Substitutions at the interface of a minibinder and a Bifidobacterium plasmid activator

The starting design is a helical minibinder of 78 residues, set against the plasmid replication, integration and excision activator of Bifidobacterium. Every structure and effect described here comes from computed models, and none is measured.

Target sequence: MVMAMTPVDVQRFGSLSVVAVMPDERDGQQKTDKRSGLPRWRVQALRQPVDGARAQLIYISVPSATPPSFPPMTLIDPVGLVAIDWAMNGSHGLSYMADAVREA

Starting design: NYYEILLKYFSEEDQERFFNLLERLVEEKGISDYDDDGIKAAIREILKTGGFKLPEGTSMDKLVDIFYAIYIFVLDAQ

The two are predicted to dock like this:
Amino acid sequence: MVMAMTPVDVQRFGSLSVVAVMPDERDGQQKTDKRSGLPRWRVQALRQPVDGARAQLIYISVPSATPPSFPPMTLIDPVGLVAIDWAMNGSHGLSYMADAVREA
Amino acid sequence: NYYEILLKYFSEEDQERFFNLLERLVEEKGISDYDDDGIKAAIREILKTGGFKLPEGTSMDKLVDIFYAIYIFVLDAQ
């Protein structure tokens, strides 16, 4: 298992517009955040980079007692956004996590 | 955060070696990702027997909790 966690400078990351919010699940069960005991949610967002690169869909996992709720394409600001490069059990990925998401 | 605490006491090489041993032990014993006590017991075994230099002034229980938190954090990131 290898992991690197990198704080993201949100001002340089680009704008984030919410597309959907869904439970963050493993094996059909919603994850529980170990530190807070809150359920975890996956916020699907359209990222528009500041450098003019192509827009991309990303998922940001957050702990929240209730589903984060936003009108479609609301601009959001993640709080404490980190990028996680991980390799485990023969797989690897890039994941995003934040402490919260707020309307920008 | 938990990762920063480990950086003070364990090199990146030692951290990687530790978690590779943990992944192997969890697989060999068939320990479920949801078996918190089984994972913690595996961590404790590796800390005791894996040839790691342990920091003075930090209890074994606290070390187990730190390594457990990081392992679960990566499982949650998947």
């Amino acid at each position: 298992m290898v992991m690197a966690m990198t704080p993201v400078d949100v001002q340089r990351f680009g704008s984030l517009s919410v597309v959907a919010v869904m439970p963050d699940e493993r094996d059909g069960q919603q994850k529980t955040d170990k530190r807070s005991g809150l359920p975890r949610w996956r916020v699907q967002a359209l990222r528009q980079p500041v450098d003019g690169a192509r827009a991309q869909l990303i998922y940001i996992s957050v702990p929240s007692a209730t589903p984060p709720s936003f009108p479609p394409m609301t601009l959001i600001d993640p709080v404490g956004l980190v990028a996680i490069d991980w390799a485990m059990n023969g797989s690897h990925g890039l994941s995003y996590m934040a402490d919260a998401v707020r309307e920008a | 955060n938990y990762y920063e605490i480990l950086l003070k006491y364990f090199s990146e090489e030692d951290q990687e070696r530790f978690f590779n041993l943990l992944e192997r032990l969890v697989e060999e014993k068939g320990i479920s990702d949801y078996d918190d006590d089984g994972i913690k017991a595996a961590i404790r075994e590796i800390l005791k027997t894996g040839g790691f230099k342990l920091p003075e002034g930090t209890s074994m229980d606290k070390l187990v909790d730190i390594f457990y938190a990081i392992y679960i954090f990566v499982l949650d990131a998947q």

The binder lays helix 4 across a methionine-rich surface formed mostly by strands. Its Phe73 rests on target Met3, Met5, Ile84 and Met97, while its Tyr71, Val74 and Leu75 gather around target Met88. From helix 2, Phe19 and Glu23 meet target Met1. The binder's Asp33 and Asp36 form salt bridges with Arg26 and Lys34, respectively, in a basic loop region of the target.

Round 1. Y68R, L75Y and D76Q, all in helix 4, make predicted binding far weaker. The original residues hydrogen-bond to target Lys34, lean on Met88 and form a backbone hydrogen bond with Lys31, respectively. The variant cannot be placed reliably. Arginine may repel Lys34, or tyrosine may crowd Met88, but the effects cannot be separated.

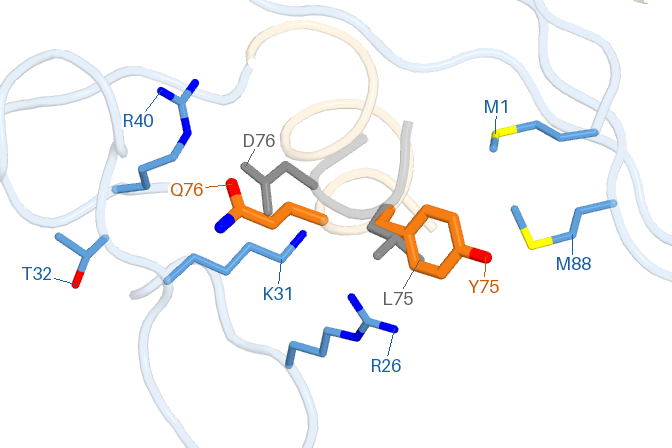
D76Q and L75Y near target Arg26, Lys31 and Met88, with old side chains gray, new ones orange and target residues blue. Here and below, any dashes link polar atoms that lie close in one sampled model; the discussion ignores those that don't recur across predictions.

Round 2. With D36Y, Y68E and D76Q, predicted binding is essentially unchanged. Position 36 in helix 3 trades its salt bridge to target Lys34 for packing, while Glu68 forms a new bridge to that lysine, which may compensate. Gln76 keeps the backbone bond to target Lys31 and also bonds to the backbone of Thr32. The starting design remains the current lead.

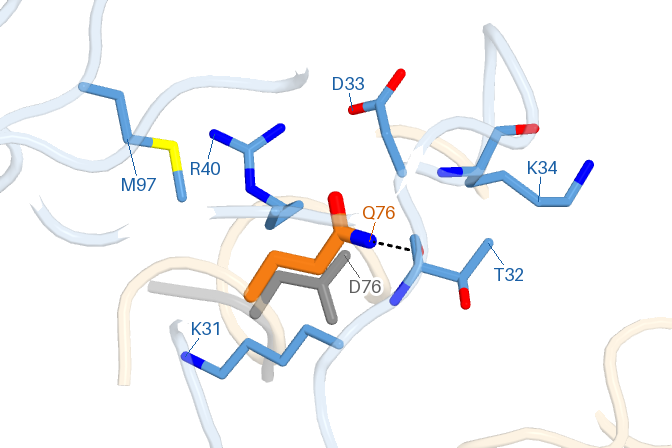
D76Q beside target Lys31, Thr32 and Lys34.

Round 3. F73Y leaves expected affinity about where it was, and is not adopted. Phenylalanine lies among target Met3, Met5, Ile84 and Met97, whereas tyrosine only grazes Arg35. The contacts do not explain why losing this packing has so little effect.

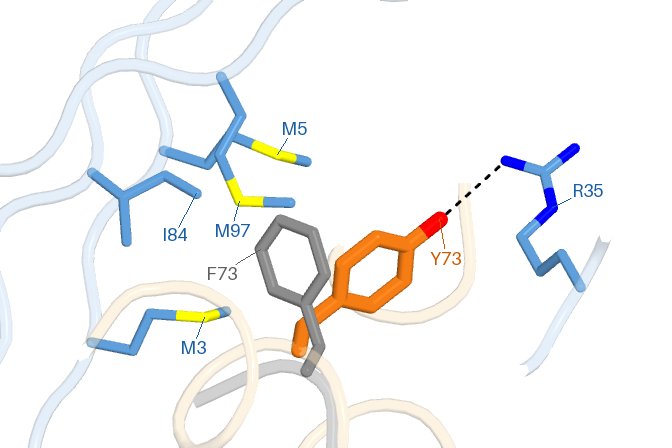
F73Y with target Met3, Met5, Arg35, Ile84 and Met97.

Round 4. F19L, in helix 2, is expected to reduce affinity. The phenylalanine ring lies against target Met1, and the leucine variant has no dependable pose. Aromatic faces pair well with methionine sulfur, an interaction that a smaller aliphatic group may be unable to replace.

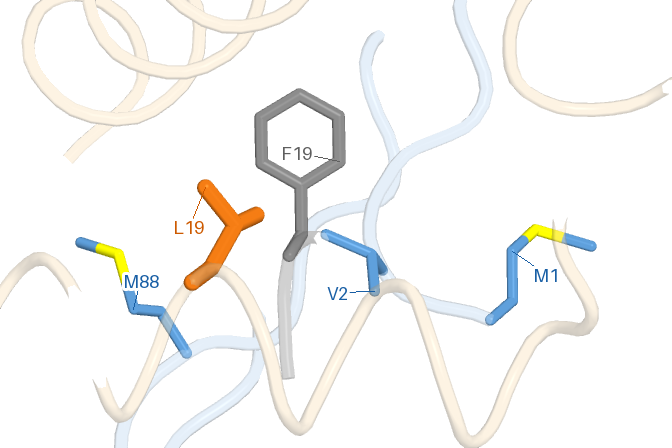
F19L near target Met1, Val2 and Met88.

Round 5. Predicted binding is weaker with Q78W, at the binder's C-terminus. Gln78 hydrogen-bonds to target Arg26, makes a backbone bond with Lys31 and touches Trp86. Where tryptophan would sit is uncertain, but its bulky ring is plausibly a poor substitute for a flexible amide.

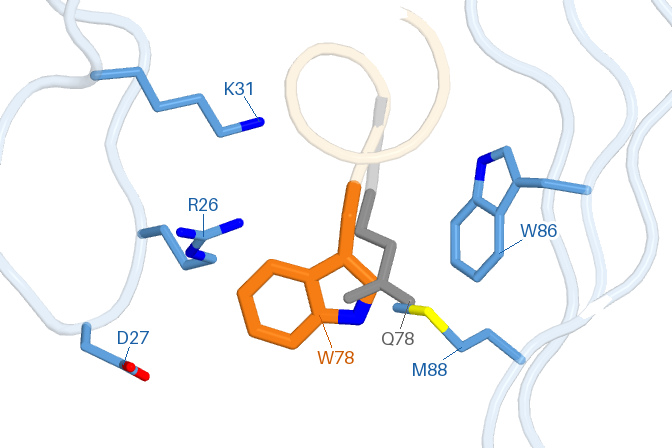
Q78W near target Arg26, Lys31 and Trp86.

Round 6. L75M weakens predicted binding. Leu75 presses on target Met88 from helix 4, and the variant yields no trustworthy arrangement. Both side chains are nonpolar, so leucine's branched shape and lower flexibility may be what matters.

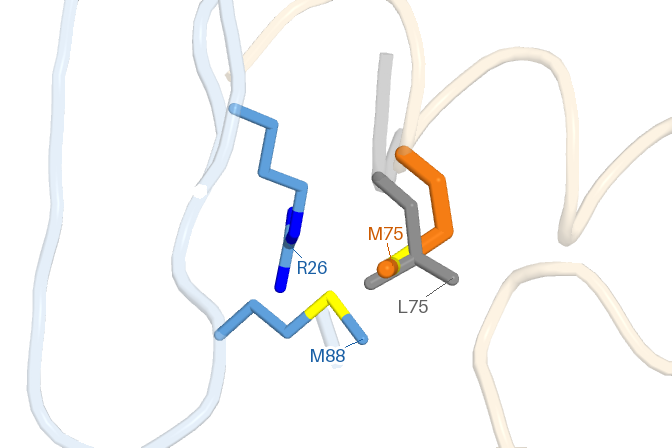
L75M with target Arg26 and Met88.

Round 7. Together, F19A, Y71K and A77S are expected to reduce affinity sharply. In the current lead, Phe19 and Tyr71 cover target Met1, Tyr71 also reaches Met88, and Ala77 touches Ile84. The new contacts are unresolved, though stripping aromatic surface from the methionines is a likely contributor.

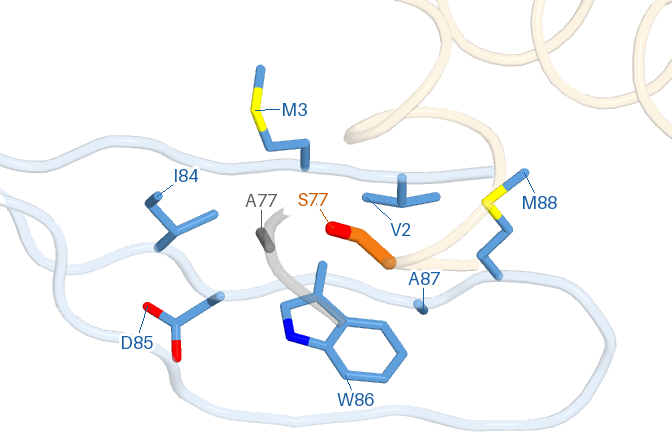
A77S near target Ile84 and Trp86, with the variant laid onto the earlier design's pose.

Round 8. D36E, I72Y and L75D give weaker predicted binding. Beforehand, Asp36 and Ile72 engage target Lys34, and Leu75 contacts Met88; afterward, no reliable pose emerges. A carboxylate would suit the methionine poorly, but the other substitutions may share the blame.

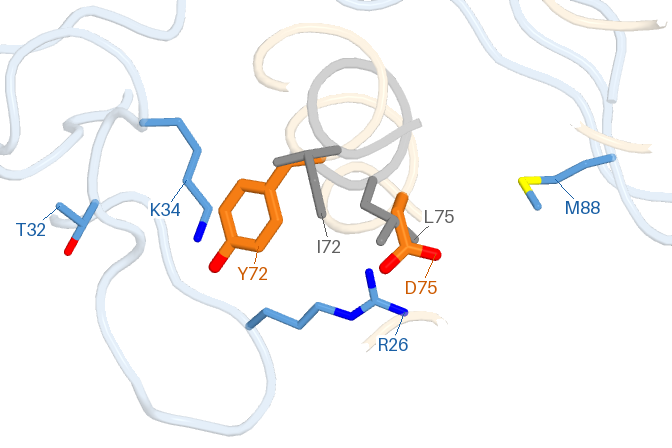
L75D and I72Y near target Arg26, Lys34 and Met88.

Round 9. F19M lowers predicted affinity. The ring that meets target Met1 gives way to a flexible chain, and the binder's placement becomes uncertain. Taken with F19L, this suggests that hydrophobicity alone is insufficient here in the starting design.

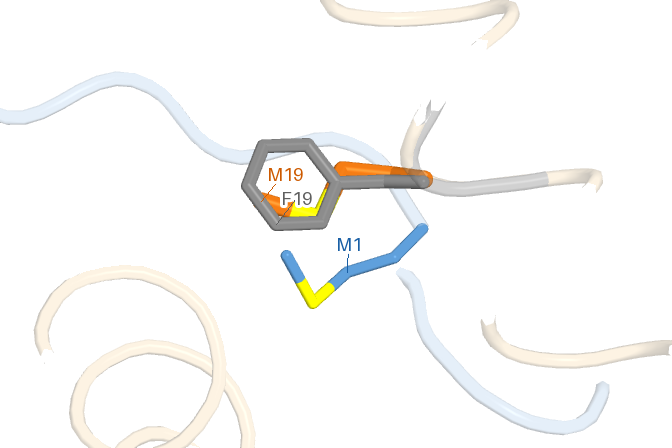
F19M beside target Met1, with the variant superimposed on the earlier design's pose.

Round 10. E12V, in helix 2, makes predicted binding stronger, and the variant becomes the current lead. Glutamate has no steady partner, whereas valine meets target Ala4, a plausible match of small nonpolar groups. The whole pose also shifts, so the gain may not be purely local. Binder Asn1 now bonds to the backbone of target Gly80, Tyr3 reaches Met97 and Leu6 reaches Met5. Meanwhile binder Phe19 and Asn20 release Met1, and Asp33 loses its bridge to Arg26.

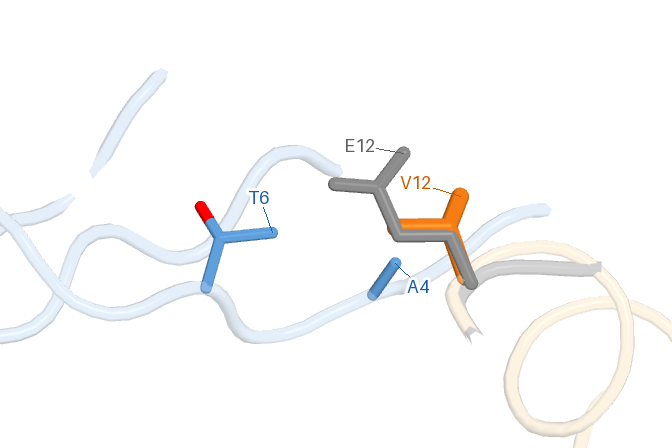
E12V near target Ala4 and Thr6, with the old binder laid onto the new pose.

Round 11. Y3V is expected to reduce affinity greatly. In the current lead, Tyr3 extends from the N-terminal loop to span target Met5 and Met97. Valine is probably too short to do the same, although its contacts cannot be assigned.

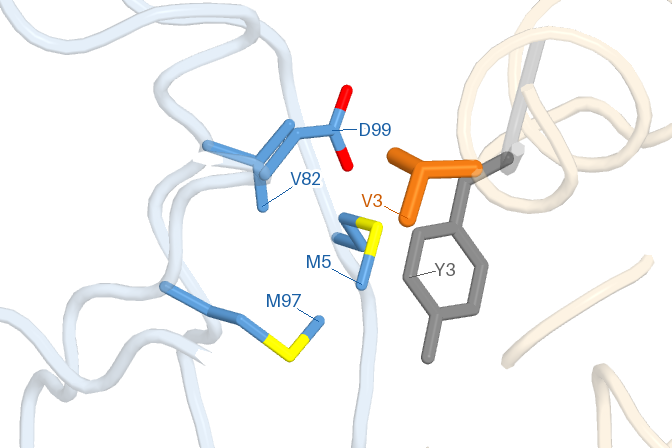
Y3V with target Met5, Val82 and Met97.

Round 12. Predicted binding is much weaker after E16F, Y71S and L75Q. Binder Glu16 originally lies against target Val2 and Tyr71 against Met1, while Leu75 only brushes Met1 and Arg26. The variant settles into no clear pose. Loss of the Tyr71 ring, shared with round 7, is one possible cause.

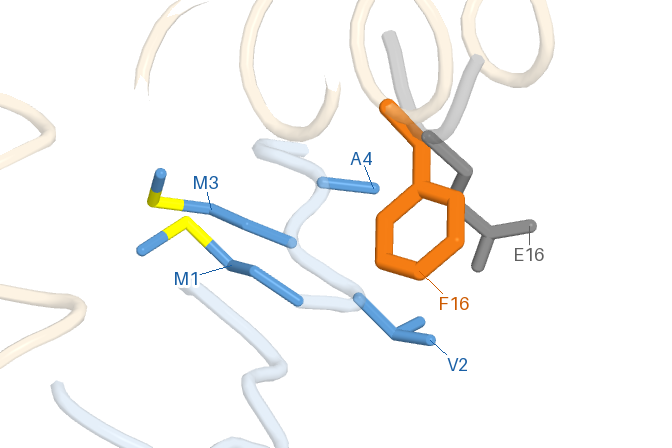
E16F near target Met1, Val2 and Met3, with the variant placed on the earlier design's pose.

Round 13. L6F, F73E and D76N reduce expected affinity. Position 6 in helix 1 still touches target Met5. Phe73 in the current lead contacts target Arg40, Ser61, Ile84, Ser95 and Met97, of which glutamate retains only Met97. Asn76 replaces a salt bridge to target Arg26 with a hydrogen bond. Both the lost packing and the lost charge pair could contribute.

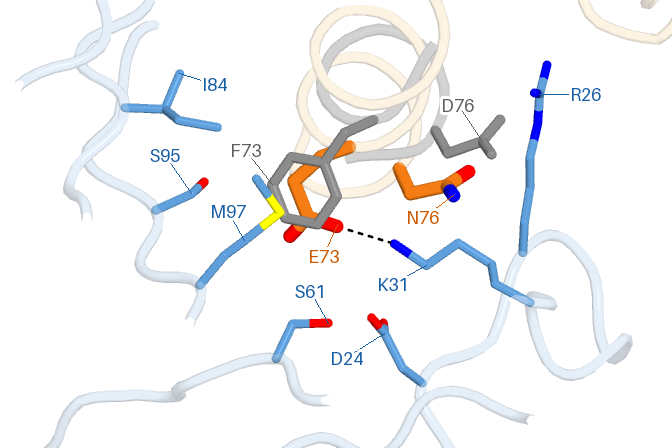
F73E and D76N among target Arg26, Lys31, Ile84 and Met97.

Round 14. D33Y, I70L and A77Q are expected to enhance affinity greatly, and all pass into the current lead. Binder Asp33, a loop residue now without a steady partner, becomes a tyrosine lying on target Met1, Met88 and Asn89. Leu70 keeps target Met3 and exchanges Met5 for Ile84. Where Ala77 scarcely reaches the target, Gln77 rests on Trp86 and hydrogen-bonds to Ser95. Elsewhere, binder Phe19 regains Met1 and Ile72 leaves Lys34. Fuller coverage of the nonpolar surface may explain the gain, but no substitution can be credited alone.

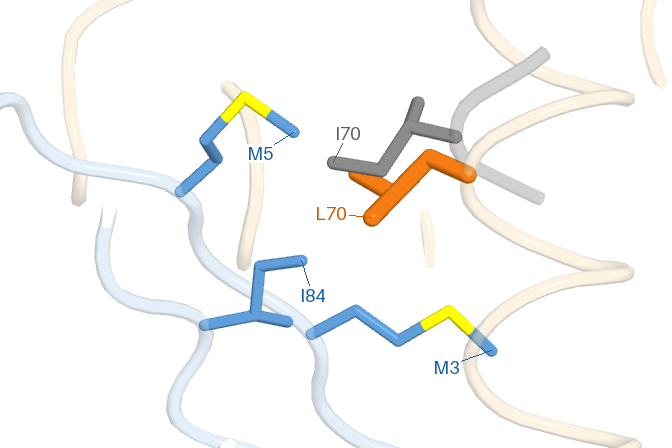
I70L with target Met3, Met5 and Ile84.

Round 15. With F19Q, L70F and F73W, predicted binding is far weaker. Gln19 keeps target Met3 but loses Met1, Phe70 adds Ala4 and Met5, and Trp73 loses Ser61. Binder Tyr33 also withdraws from Met1 and Asn89. The larger rings may disturb the fit, and uncovering Met1 may outweigh the added packing.

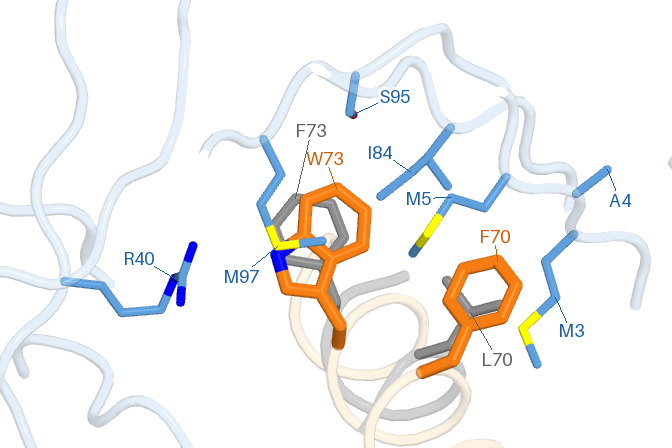
F73W and L70F among target Met3, Met5, Ile84 and Met97.

Round 16. Y2Q, Y3I and F73V cause a large fall in predicted affinity. They remove the rings that rest, respectively, on target Arg35, on Met5 and Met97, and in the site around Ile84 and Ser95. No credible pose remains, perhaps because the smaller side chains cannot cover these surfaces.

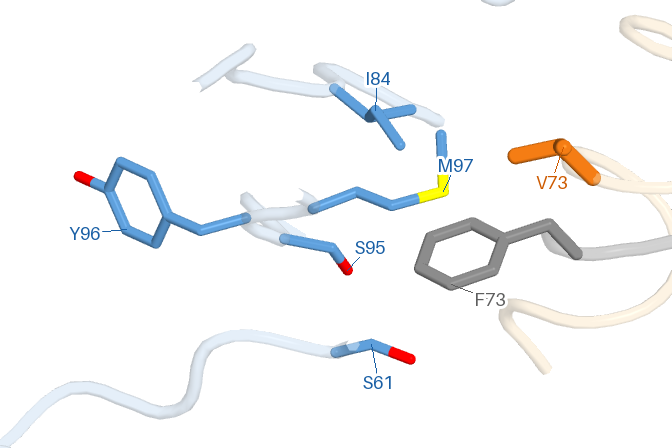
F73V near target Ser61, Ile84, Ser95 and Met97.

Round 17. Y2H, K62T and I72D make predicted binding stronger and join the current lead. His2 preserves packing on target Arg35 and adds backbone hydrogen bonds with Arg35 and Asp99. In helix 4, neither Lys62 nor Ile72 has a steady contact; Thr62 just skims Arg35, while Asp72 forms a salt bridge with target Lys34. Binder Tyr3, Ile66 and Ala69 also close around Arg35. A more negative helix plausibly suits this basic loop, though the individual contributions are unknown.

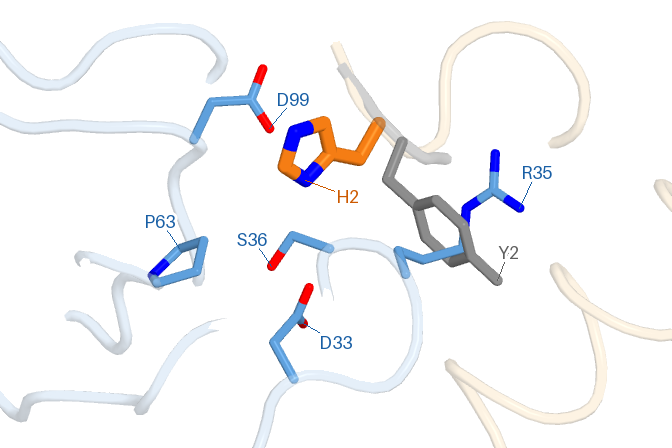
Y2H beside target Arg35, Ser36 and Asp99.

Round 18. F73Y, now made in the current lead, is expected to reduce affinity and is not kept. Tyrosine holds target Ile84, Ser95 and Met97 but loses Arg40 and Ser61. Binder His2 loses its backbone bond to Arg35, Tyr3 leaves that arginine, and Phe19 leaves Met1. Since the same substitution is neutral in round 3, the hydroxyl may be harder to accommodate in the shifted interface.

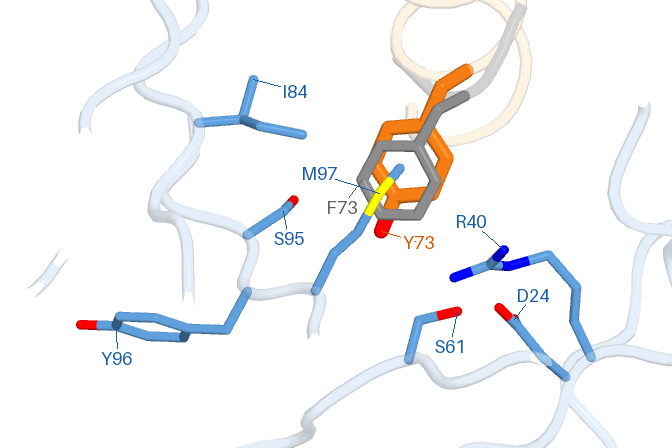
F73Y among target Arg40, Ser61, Ile84, Ser95 and Met97.

The best design overall is that of round 17, whose predicted binding is far stronger than that of the starting design. It carries Y2H, E12V, D33Y, K62T, I70L, I72D and A77Q, and its interface is modelled with confidence.

Final design: NHYEILLKYFSVEDQERFFNLLERLVEEKGISYYDDDGIKAAIREILKTGGFKLPEGTSMDTLVDIFYALYDFVLDQQ

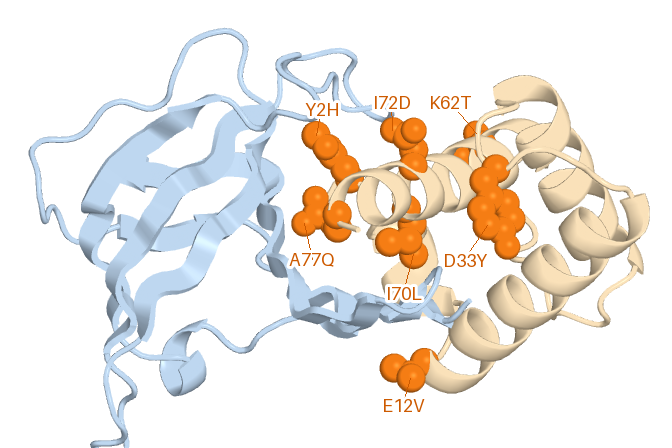
The whole final complex, with the target pale blue, the binder pale orange and side chains that differ from the start as orange spheres.

For this target, the predictions favor aromatic cover over its methionines: binder Tyr3 on target Met5 and Met97, Phe19 on Met1 and Met3, and Phe73 beside Ile84 and Met97. They also favor a small nonpolar residue, Val12, against target Ala4, leucine at 75 against Met88, and glutamine at 78 near Trp86. Each of these preferences has support from a single substitution.

Other features are supported only in combination. Binder Tyr33 and Tyr71 cover target Met1 and Met88, Leu70 meets Ile84, and Gln77 joins packing on Trp86 to a hydrogen bond with Ser95. Along the basic loop region, the predictions favor acidic partners, with binder Asp72 facing target Lys34 and Asp76 facing Arg26 and Lys31, while binder His2 lies against Arg35.

The predictions argue against replacing the rings at positions 3 and 19 with nonaromatic chains, and against tryptophan at 78. Variants with polar residues at 75 or without the ring at 71 also fare poorly, and no alternative tried at 73 improves on phenylalanine. Even conservative substitutions can weaken predicted binding, so side-chain shape appears to matter here alongside hydrophobicity.